# Antibody Fv substitutions against a Micrococcales cupin

Target, a cupin from Micrococcales (residues written without a prefix): MSAFEVYKVELPAGASTEPHDHLSDEVEDVYAIVRGSGWLVVDEQHTALTVGHFVAVTKESTRYVIAGENGCDLVAICA

Starting Fv (heavy chain H: and light chain L:, each numbered sequentially): VH: EVQLVESGGGLVQPGRSLRLSCAASGFTISNSPMHWVRQAPGKGLEWVSGINQVGGRTDYADSVKGRFTISRDNAKNSLYLQMNSLRAEDTALYYCAKLDLSDPNLGTTRQYWGQGTLVTVSS VL: DIQMTQSPSSLSASVGDRVTITCRASQSVDNYVNWFQHKPGKAPKLLIYGASNLESGVPSRFSGSGSGTDFTLTISSLQPEDFATYYCQQDKSITRWTFGQGTKLEIK

Predicted complex (target, then binder):
Amino acid sequence: MSAFEVYKVELPAGASTEPHDHLSDEVEDVYAIVRGSGWLVVDEQHTALTVGHFVAVTKESTRYVIAGENGCDLVAICA
Amino acid sequence: EVQLVESGGGLVQPGRSLRLSCAASGFTISNSPMHWVRQAPGKGLEWVSGINQVGGRTDYADSVKGRFTISRDNAKNSLYLQMNSLRAEDTALYYCAKLDLSDPNLGTTRQYWGQGTLVTVSS
Amino acid sequence: DIQMTQSPSSLSASVGDRVTITCRASQSVDNYVNWFQHKPGKAPKLLIYGASNLESGVPSRFSGSGSGTDFTLTISSLQPEDFATYYCQQDKSITRWTFGQGTKLEIK
């Protein structure tokens, strides 16, 4: 079985993903952006996501992404 | 130009209600968290309530929880504060404020504030 | 909840003095700290956003520094119009802001 799963999500300007955690499947994620920019919101606290930045989120935290004014292409690396 | 204009303030008796509005122009509020902040005469700045960009999460200061309700109508580009069971200590200038999340590449966020609307709660 | 603690609570100073006000967050807020000036009868005035960025129209004698948990507002040469109350404020939280309790700056 592979050690990681990789997902890409395309978000239009101002769009958000659904808030969720990974307690049930015990997954930890690393979030990155390959186009545009956005905000990773972890337990209601925001961190900028821009190309070249990677942010890890533990399985317990509730996370979602808010796309910036130009939208973003989000990559999630899940283990 | 970003502009936030509050309205709906006035003189009311204790125990009554008021609804404050904040109309935004020069931007849409649909991707911005919004807040109410107040300042009572002779007092410091007090955060009152916040709402996320879609209205799915709201938070309140303990002093107003259960009595005040923040809401937004993104189609009307407006923020609201329903204030019930008003008390004399709710007398204050109420400000609408925006947390600008439009450009994450700025390395920080910006805030925009209105000029305030006065609420006086008195017999 | 993120608490913001200002020091000192009040300060007496003379025109021309260098003044430093500090603010400590109970957890990291990165650079998401703002500084406001408030004078009686007036709306609060944003001085510094993002810890260190001077707001347009604010005199260059004001500066801000810090990241993480420790933040400083500095007035390099105090002027008569600078006697006011100063507040730090975090906006790291999307829906719950926190203001410091304020620092009253008085003329000596």

All structures and statements about binding here came from computation, not experiment.

Mutant 1. H:Pro104→Leu with L:Thr95→Pro sent computed binding far below that of the starting design. H:Pro104, in CDR-H3, had rested against Ser37, Gly38, Trp39 and Gly68, while L:Thr95, in CDR-L3, only grazed Edge residue Glu44. The mutant could not be placed reliably. Removing one proline and adding another may have disturbed both loops.

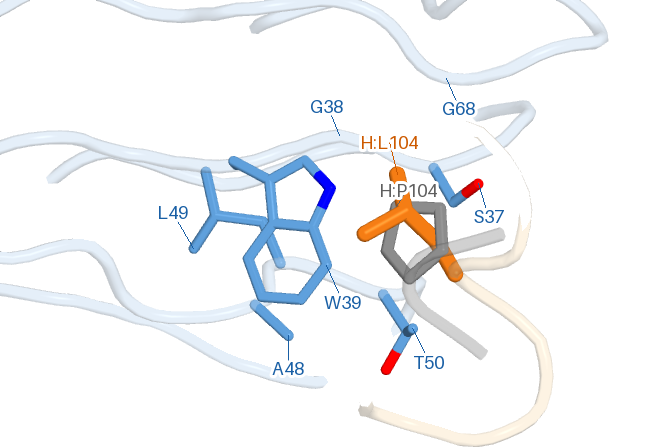
H:Pro104→Leu near Ser37, Gly38, Trp39 and Gly68, with the old side chain gray, the new one orange and target residues blue. In every panel, a dashed line is a polar contact in that particular model; a bond that most other predictions lack is treated as absent in the text.

Mutant 2. With H:Pro104→Leu, H:Thr109→Ile and L:Tyr32→Phe, the Fv was far less likely to bind, by the model, and its position was uncertain. All three original residues had touched Trp39, and H:Thr109 and L:Tyr32 (CDR-L1) also met His46. More hydrophobic side chains around these rings did not help as a set.

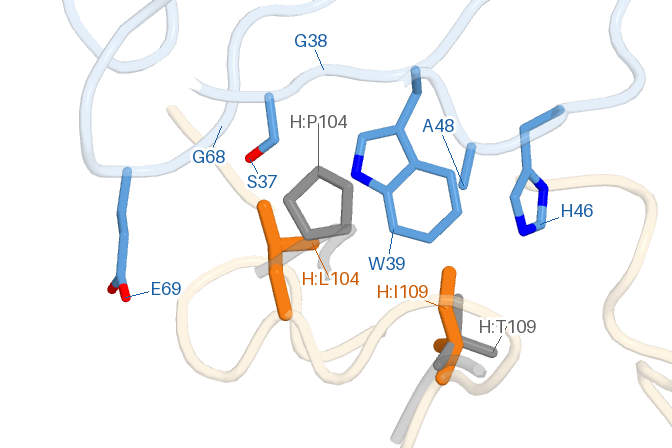
H:Pro104→Leu and H:Thr109→Ile near Trp39 and His46, laid onto the earlier pose.

Mutant 3. H:Ser102→Tyr and H:Asn105→Phe lowered computed binding sharply, leaving no dependable pose. H:Ser102 had made a backbone hydrogen bond with Glu69, and H:Asn105 had brushed Ser37 and Thr50. Two aromatic rings may have been too bulky for this stretch of CDR-H3.

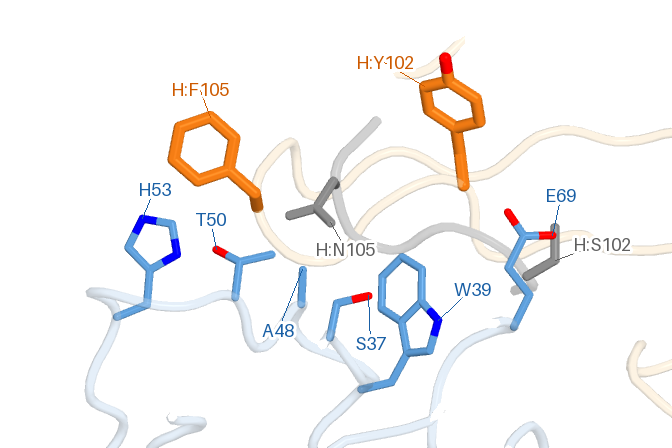
H:Ser102→Tyr and H:Asn105→Phe near Ser37, Thr50 and Glu69, laid onto the earlier pose.

Mutant 4. Computed binding went down with H:Arg57→Asp, H:Thr108→Val and L:Thr95→Asn. H:Arg57, in CDR-H2, had lain against Glu44, and aspartate put a negative charge beside that carboxylate. Repulsion was the likeliest cause, since the other two positions stayed marginal, near Trp39 and Glu44 respectively.

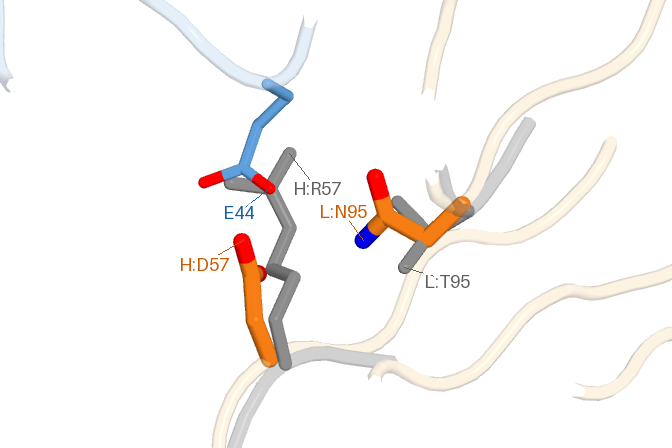
H:Arg57→Asp and L:Thr95→Asn beside Glu44.

Mutant 5. H:Ser102→Met plus H:Asn105→Leu made binding less likely, by the model. The methionine lost the backbone hydrogen bond to Glu69 and only skimmed Trp39. The leucine sat more closely against Ser37 and Thr50 than asparagine had, but could offer their hydroxyls no side-chain hydrogen bond.

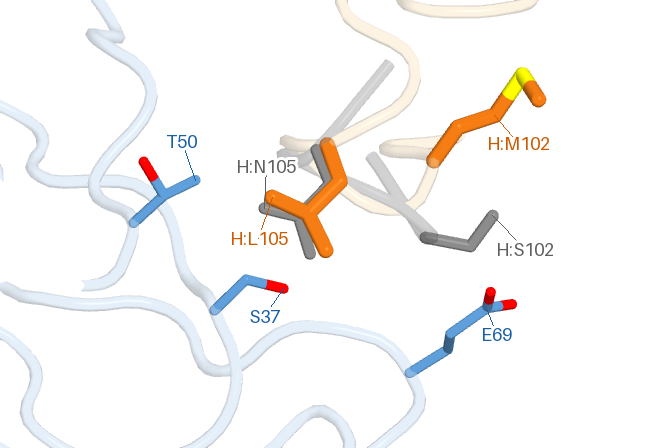
H:Ser102→Met and H:Asn105→Leu near Ser37, Thr50 and Glu69.

Mutant 6. Pairing H:Pro104→Asn with L:Lys92→Leu brought a large drop in computed binding and no trustworthy pose. L:Lys92, in CDR-L3, had leaned on Gln45 and hydrogen-bonded to His46 and Thr47. Leucine could in principle keep the backbone bonds but not those of the lysine side chain, and the proline beside Trp39 was gone as well.

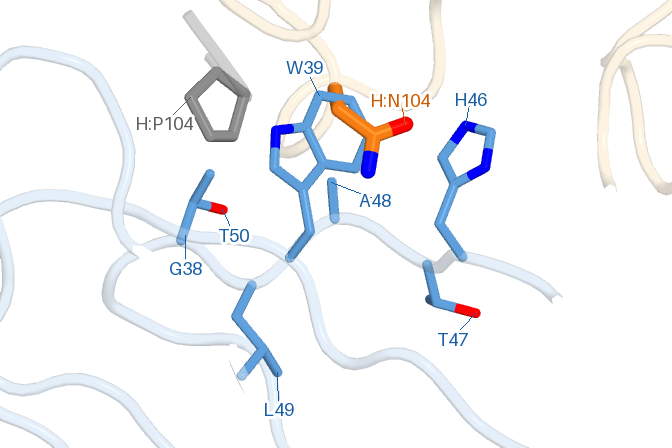
H:Pro104→Asn near Gly38 and Trp39, laid onto the earlier pose.

Mutant 7. H:Asn105→Lys, L:Asp91→Asn and L:Ile94→Val took computed binding down. The lysine remained peripheral, and the valine kept isoleucine's contacts with Val41, Glu44 and His46. L:Asn91 gained a backbone hydrogen bond to His46, L:Tyr32 gained a bond to the Ala48 backbone, and H:Gln53 switched its bond from Ser16 to Tyr64. These contacts did not explain the decline.

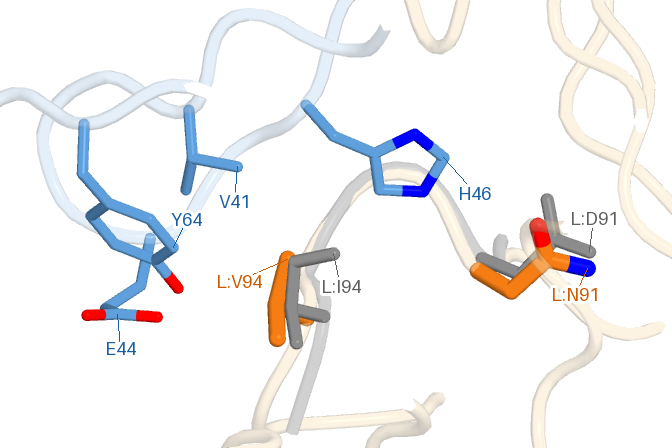
L:Ile94→Val and L:Asp91→Asn near Val41, Glu44 and His46.

Mutant 8. H:Gly55→Asn, H:Leu99→Phe and H:Asn105→Asp raised computed binding, and this became the best design so far. H:Phe99 settled against His46, which leucine had hardly reached, and H:Asp105 hydrogen-bonded to Ser37. H:Asn55 made only light contact, but nearby H:Asn52 gained hydrogen bonds to Glu44 and Tyr64, and H:Val54 met Ser16, while H:Gln53 let go of Ser16 and Ile66. A ring against histidine and an acceptor for the serine hydroxyl both plausibly helped, though neither was tested alone.

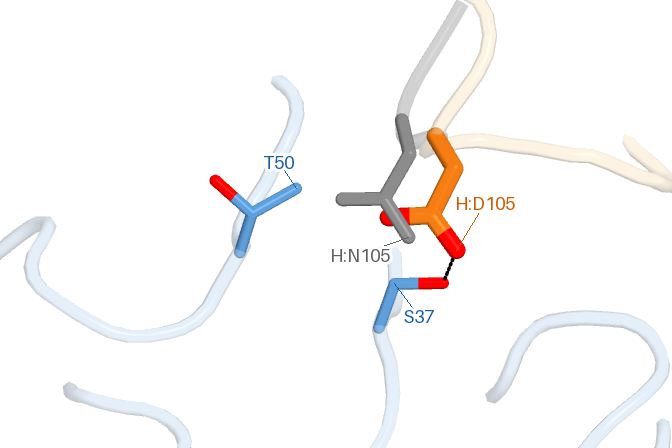
H:Asn105→Asp near Ser37 and Thr50.

Mutant 9. Built on mutant 8, H:Val54→Ile, H:Phe99→Gly and H:Thr109→Pro left the Fv less likely to bind, by the model. Isoleucine kept Tyr64 and Ile66 but lost Ser16 and Pro19. Glycine gave up the ring contact with His46. H:Pro109 and H:Leu101 now touched that histidine, apparently without making up for the losses.

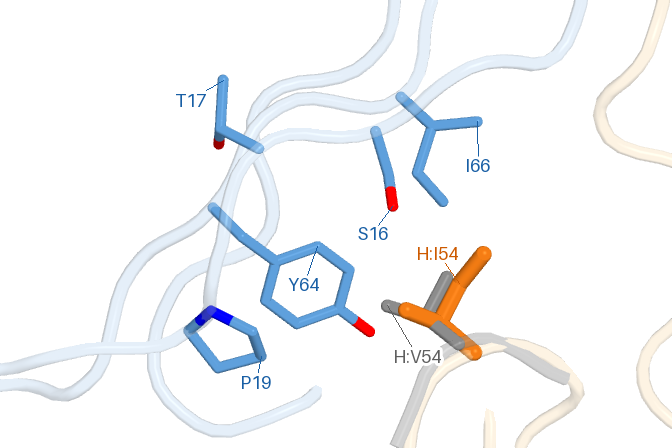
H:Val54→Ile near Ser16, Pro19, Tyr64 and Ile66.

Mutant 10. Computed binding fell steeply with H:Ser102→Arg, L:Tyr32→Asn and L:Lys92→Glu, and the model could not settle on a pose. The substitutions removed the tyrosine ring from Trp39 and His46, reversed the charge facing Gln45 to Thr47, and put a long side chain near Glu69. Any of these could have contributed.

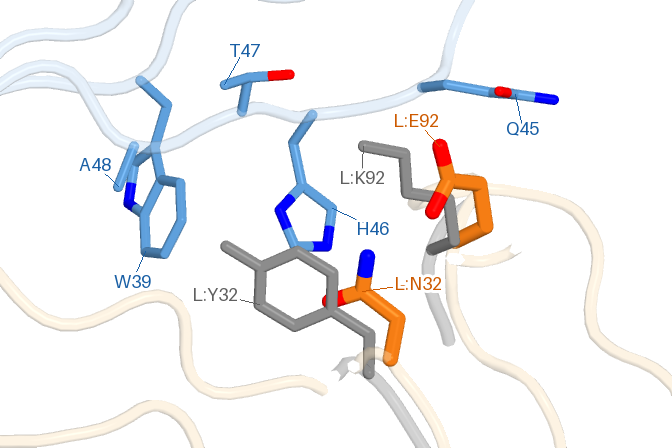
L:Lys92→Glu and L:Tyr32→Asn near Trp39, Gln45, His46 and Thr47, laid onto the earlier pose.

Mutant 11. H:Ser102→Glu, H:Asp105→Glu and H:Leu106→Thr pushed computed binding up, replacing mutant 8 as the best design so far. H:Glu102 lost the Glu69 backbone bond, as methionine had in mutant 5, so that bond appeared dispensable. H:Glu105 lay against Ser37 without hydrogen-bonding, and position 106 stayed off the target. H:Leu101 reached His46 and L:Lys92 added a backbone bond to it, while H:Val54 left Ser16 and L:Ile94 eased off Glu44. H:Asp103 no longer sat near the like-charged Glu69, so relief of repulsion may have contributed.

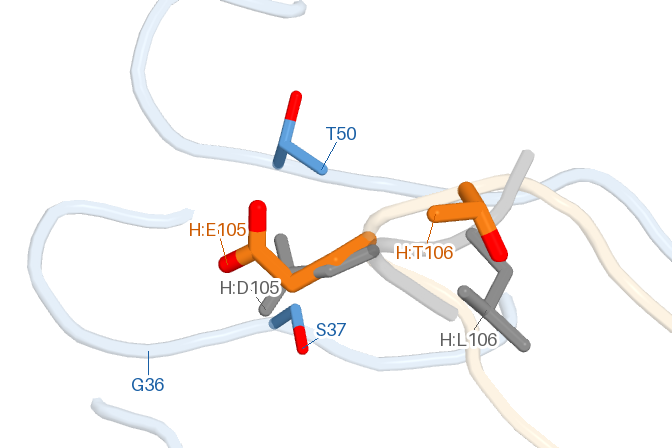
H:Asp105→Glu and H:Leu106→Thr near Gly36, Ser37 and Thr50.

Mutant 12. Adding H:Asn55→Met and H:Leu101→Tyr to mutant 11 reduced computed binding. Methionine pressed closer to Pro19, and tyrosine extended to Ile66 while keeping Trp39 and His46. However, H:Asn52 lost its bond to Tyr64, H:Val54 lost Ile66, and L:Ile94 traded Val41 for Glu44. The larger side chains may have displaced their neighbours.

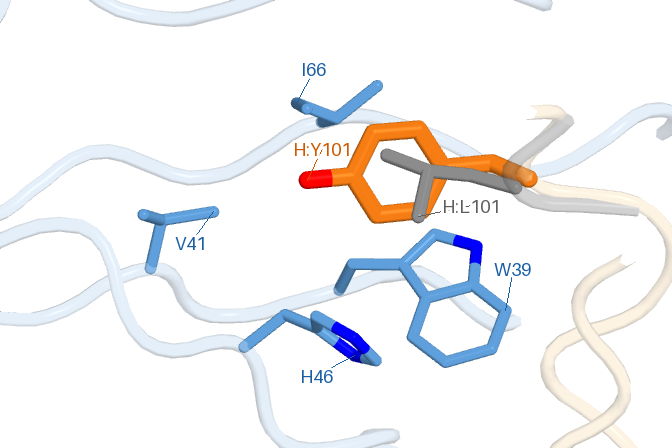
H:Leu101→Tyr near Trp39, Val41, His46 and Ile66.

Mutant 13. L:Asn31→Ile with L:Ser93→Asn made the Fv more likely to bind, by the model, and it became the best design so far. L:Asn93 lay against Glu44 and Gln45, polar residues that the shorter serine had only grazed. Position 31 had no steady contact either way, making L:Asn93 the likelier contributor. The H:Asn52 bond to Tyr64 and the H:Val54 contact with Ile66 disappeared here too, so their loss alone probably did not explain mutant 12.

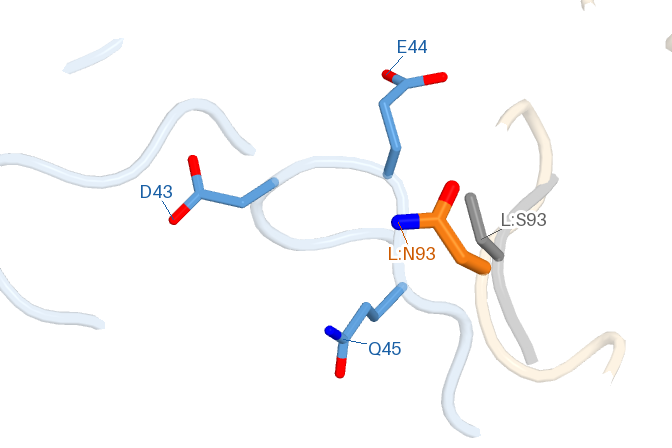
L:Ser93→Asn beside Asp43, Glu44 and Gln45.

Mutant 14. Relative to mutant 13, computed binding went down with H:Asn52→Val, H:Val54→Ser and H:Glu105→Ser. Valine could not keep asparagine's hydrogen bond to Glu44, H:Ser54 lost the close fit against Pro19 and Tyr64, and H:Ser105 drew back from Ser37. A new salt bridge between H:Arg57 and Glu44 was apparently not enough to compensate.

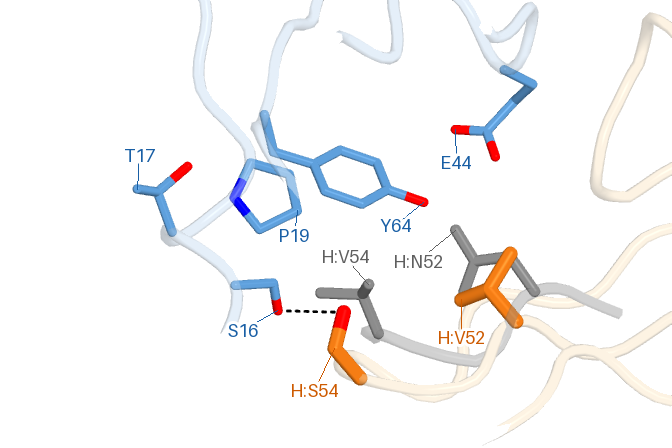
H:Val54→Ser and H:Asn52→Val near Pro19, Glu44 and Tyr64.

Mutant 15. H:Pro104→Asn and L:Thr95→Leu left binding less likely, by the model. Asparagine hydrogen-bonded to Ser37 and stayed against Gly38 and Trp39, but lost Gly68. Leucine moved against Glu44, a poor partner for a hydrocarbon side chain, and H:Arg57 came away from it. H:Asn104 kept a pose here, which hinted that L:Lys92→Leu had mattered in mutant 6, although the backgrounds differed.

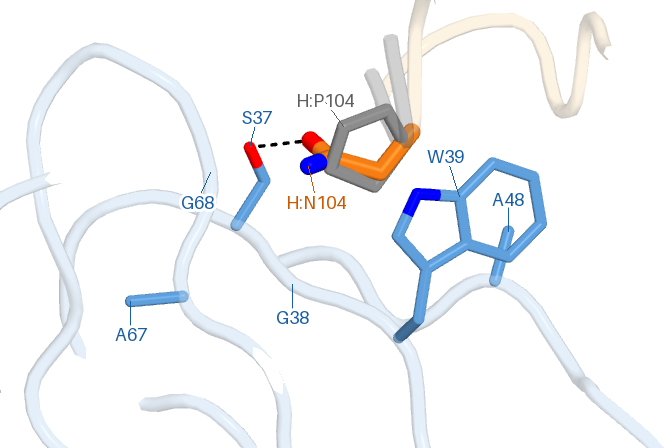
H:Pro104→Asn near Ser37, Gly38, Trp39 and Gly68.

Mutant 16. H:Val54→Ala, L:Tyr32→Asn and L:Thr95→Ser lowered computed binding. Alanine kept Tyr64 but lost Pro19, while L:Asn32 left Trp39 and scarcely reached His46. H:Pro104 also slipped off Gly68. The lost packing seemed to outweigh a new hydrogen bond from L:Ser95 to Glu44.

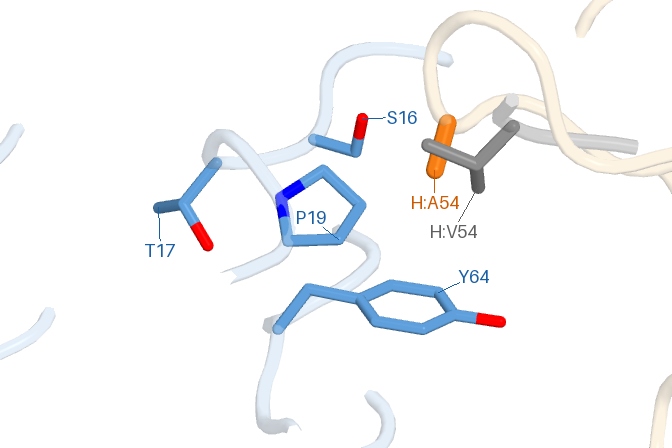
H:Val54→Ala near Ser16, Pro19 and Tyr64.

Mutant 13 was the best design overall, with a confidently modelled interface and computed binding far above the start. It carried H:Gly55→Asn, H:Leu99→Phe, H:Ser102→Glu, H:Asn105→Glu, H:Leu106→Thr, L:Asn31→Ile and L:Ser93→Asn.

Final sequence: VH: EVQLVESGGGLVQPGRSLRLSCAASGFTISNSPMHWVRQAPGKGLEWVSGINQVNGRTDYADSVKGRFTISRDNAKNSLYLQMNSLRAEDTALYYCAKFDLEDPETGTTRQYWGQGTLVTVSS VL: DIQMTQSPSSLSASVGDRVTITCRASQSVDIYVNWFQHKPGKAPKLLIYGASNLESGVPSRFSGSGSGTDFTLTISSLQPEDFATYYCQQDKNITRWTFGQGTKLEIK

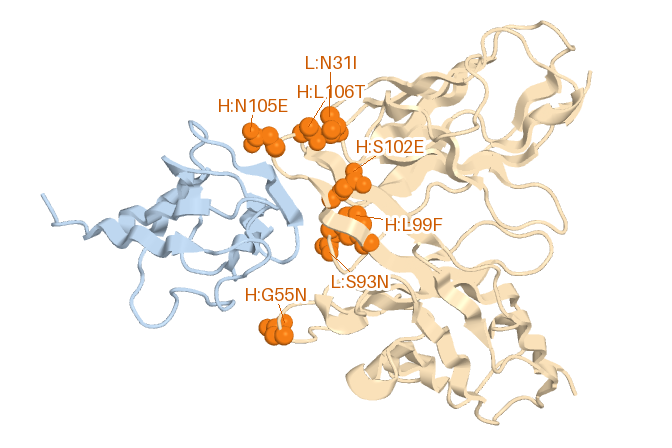
The final complex, with the target pale blue, the binder pale orange and side chains that differ from the start shown as orange spheres.

The predictions favored surrounding the target's Trp39 and His46 with H:Phe99, H:Leu101, H:Thr109 and L:Tyr32, with a compact, rigid H:Pro104 against Ser37 to Trp39 and Gly68. Along Glu44 to Thr47, they favored backbone hydrogen bonds from CDR-L3, with lysine at L:92, asparagine at L:93 and hydrophobic L:Ile94 reaching Val41. Glu44 was suited by polar or positive partners such as H:Asn52 and H:Arg57, Pro19 and Tyr64 by valine at H:54, and Ser37 by an acidic side chain at H:105.

The predictions disfavored an acid at H:57, hydrophobic residues at H:102 and H:105 together, and stripping the rings from H:99 or L:32. Every mutant that replaced H:Pro104, H:Val54, L:Tyr32, L:Lys92 or L:Thr95 fared worse, and an added hydrogen bond often failed to offset lost packing. Because substitutions always came in groups, each single-position preference remained an inference.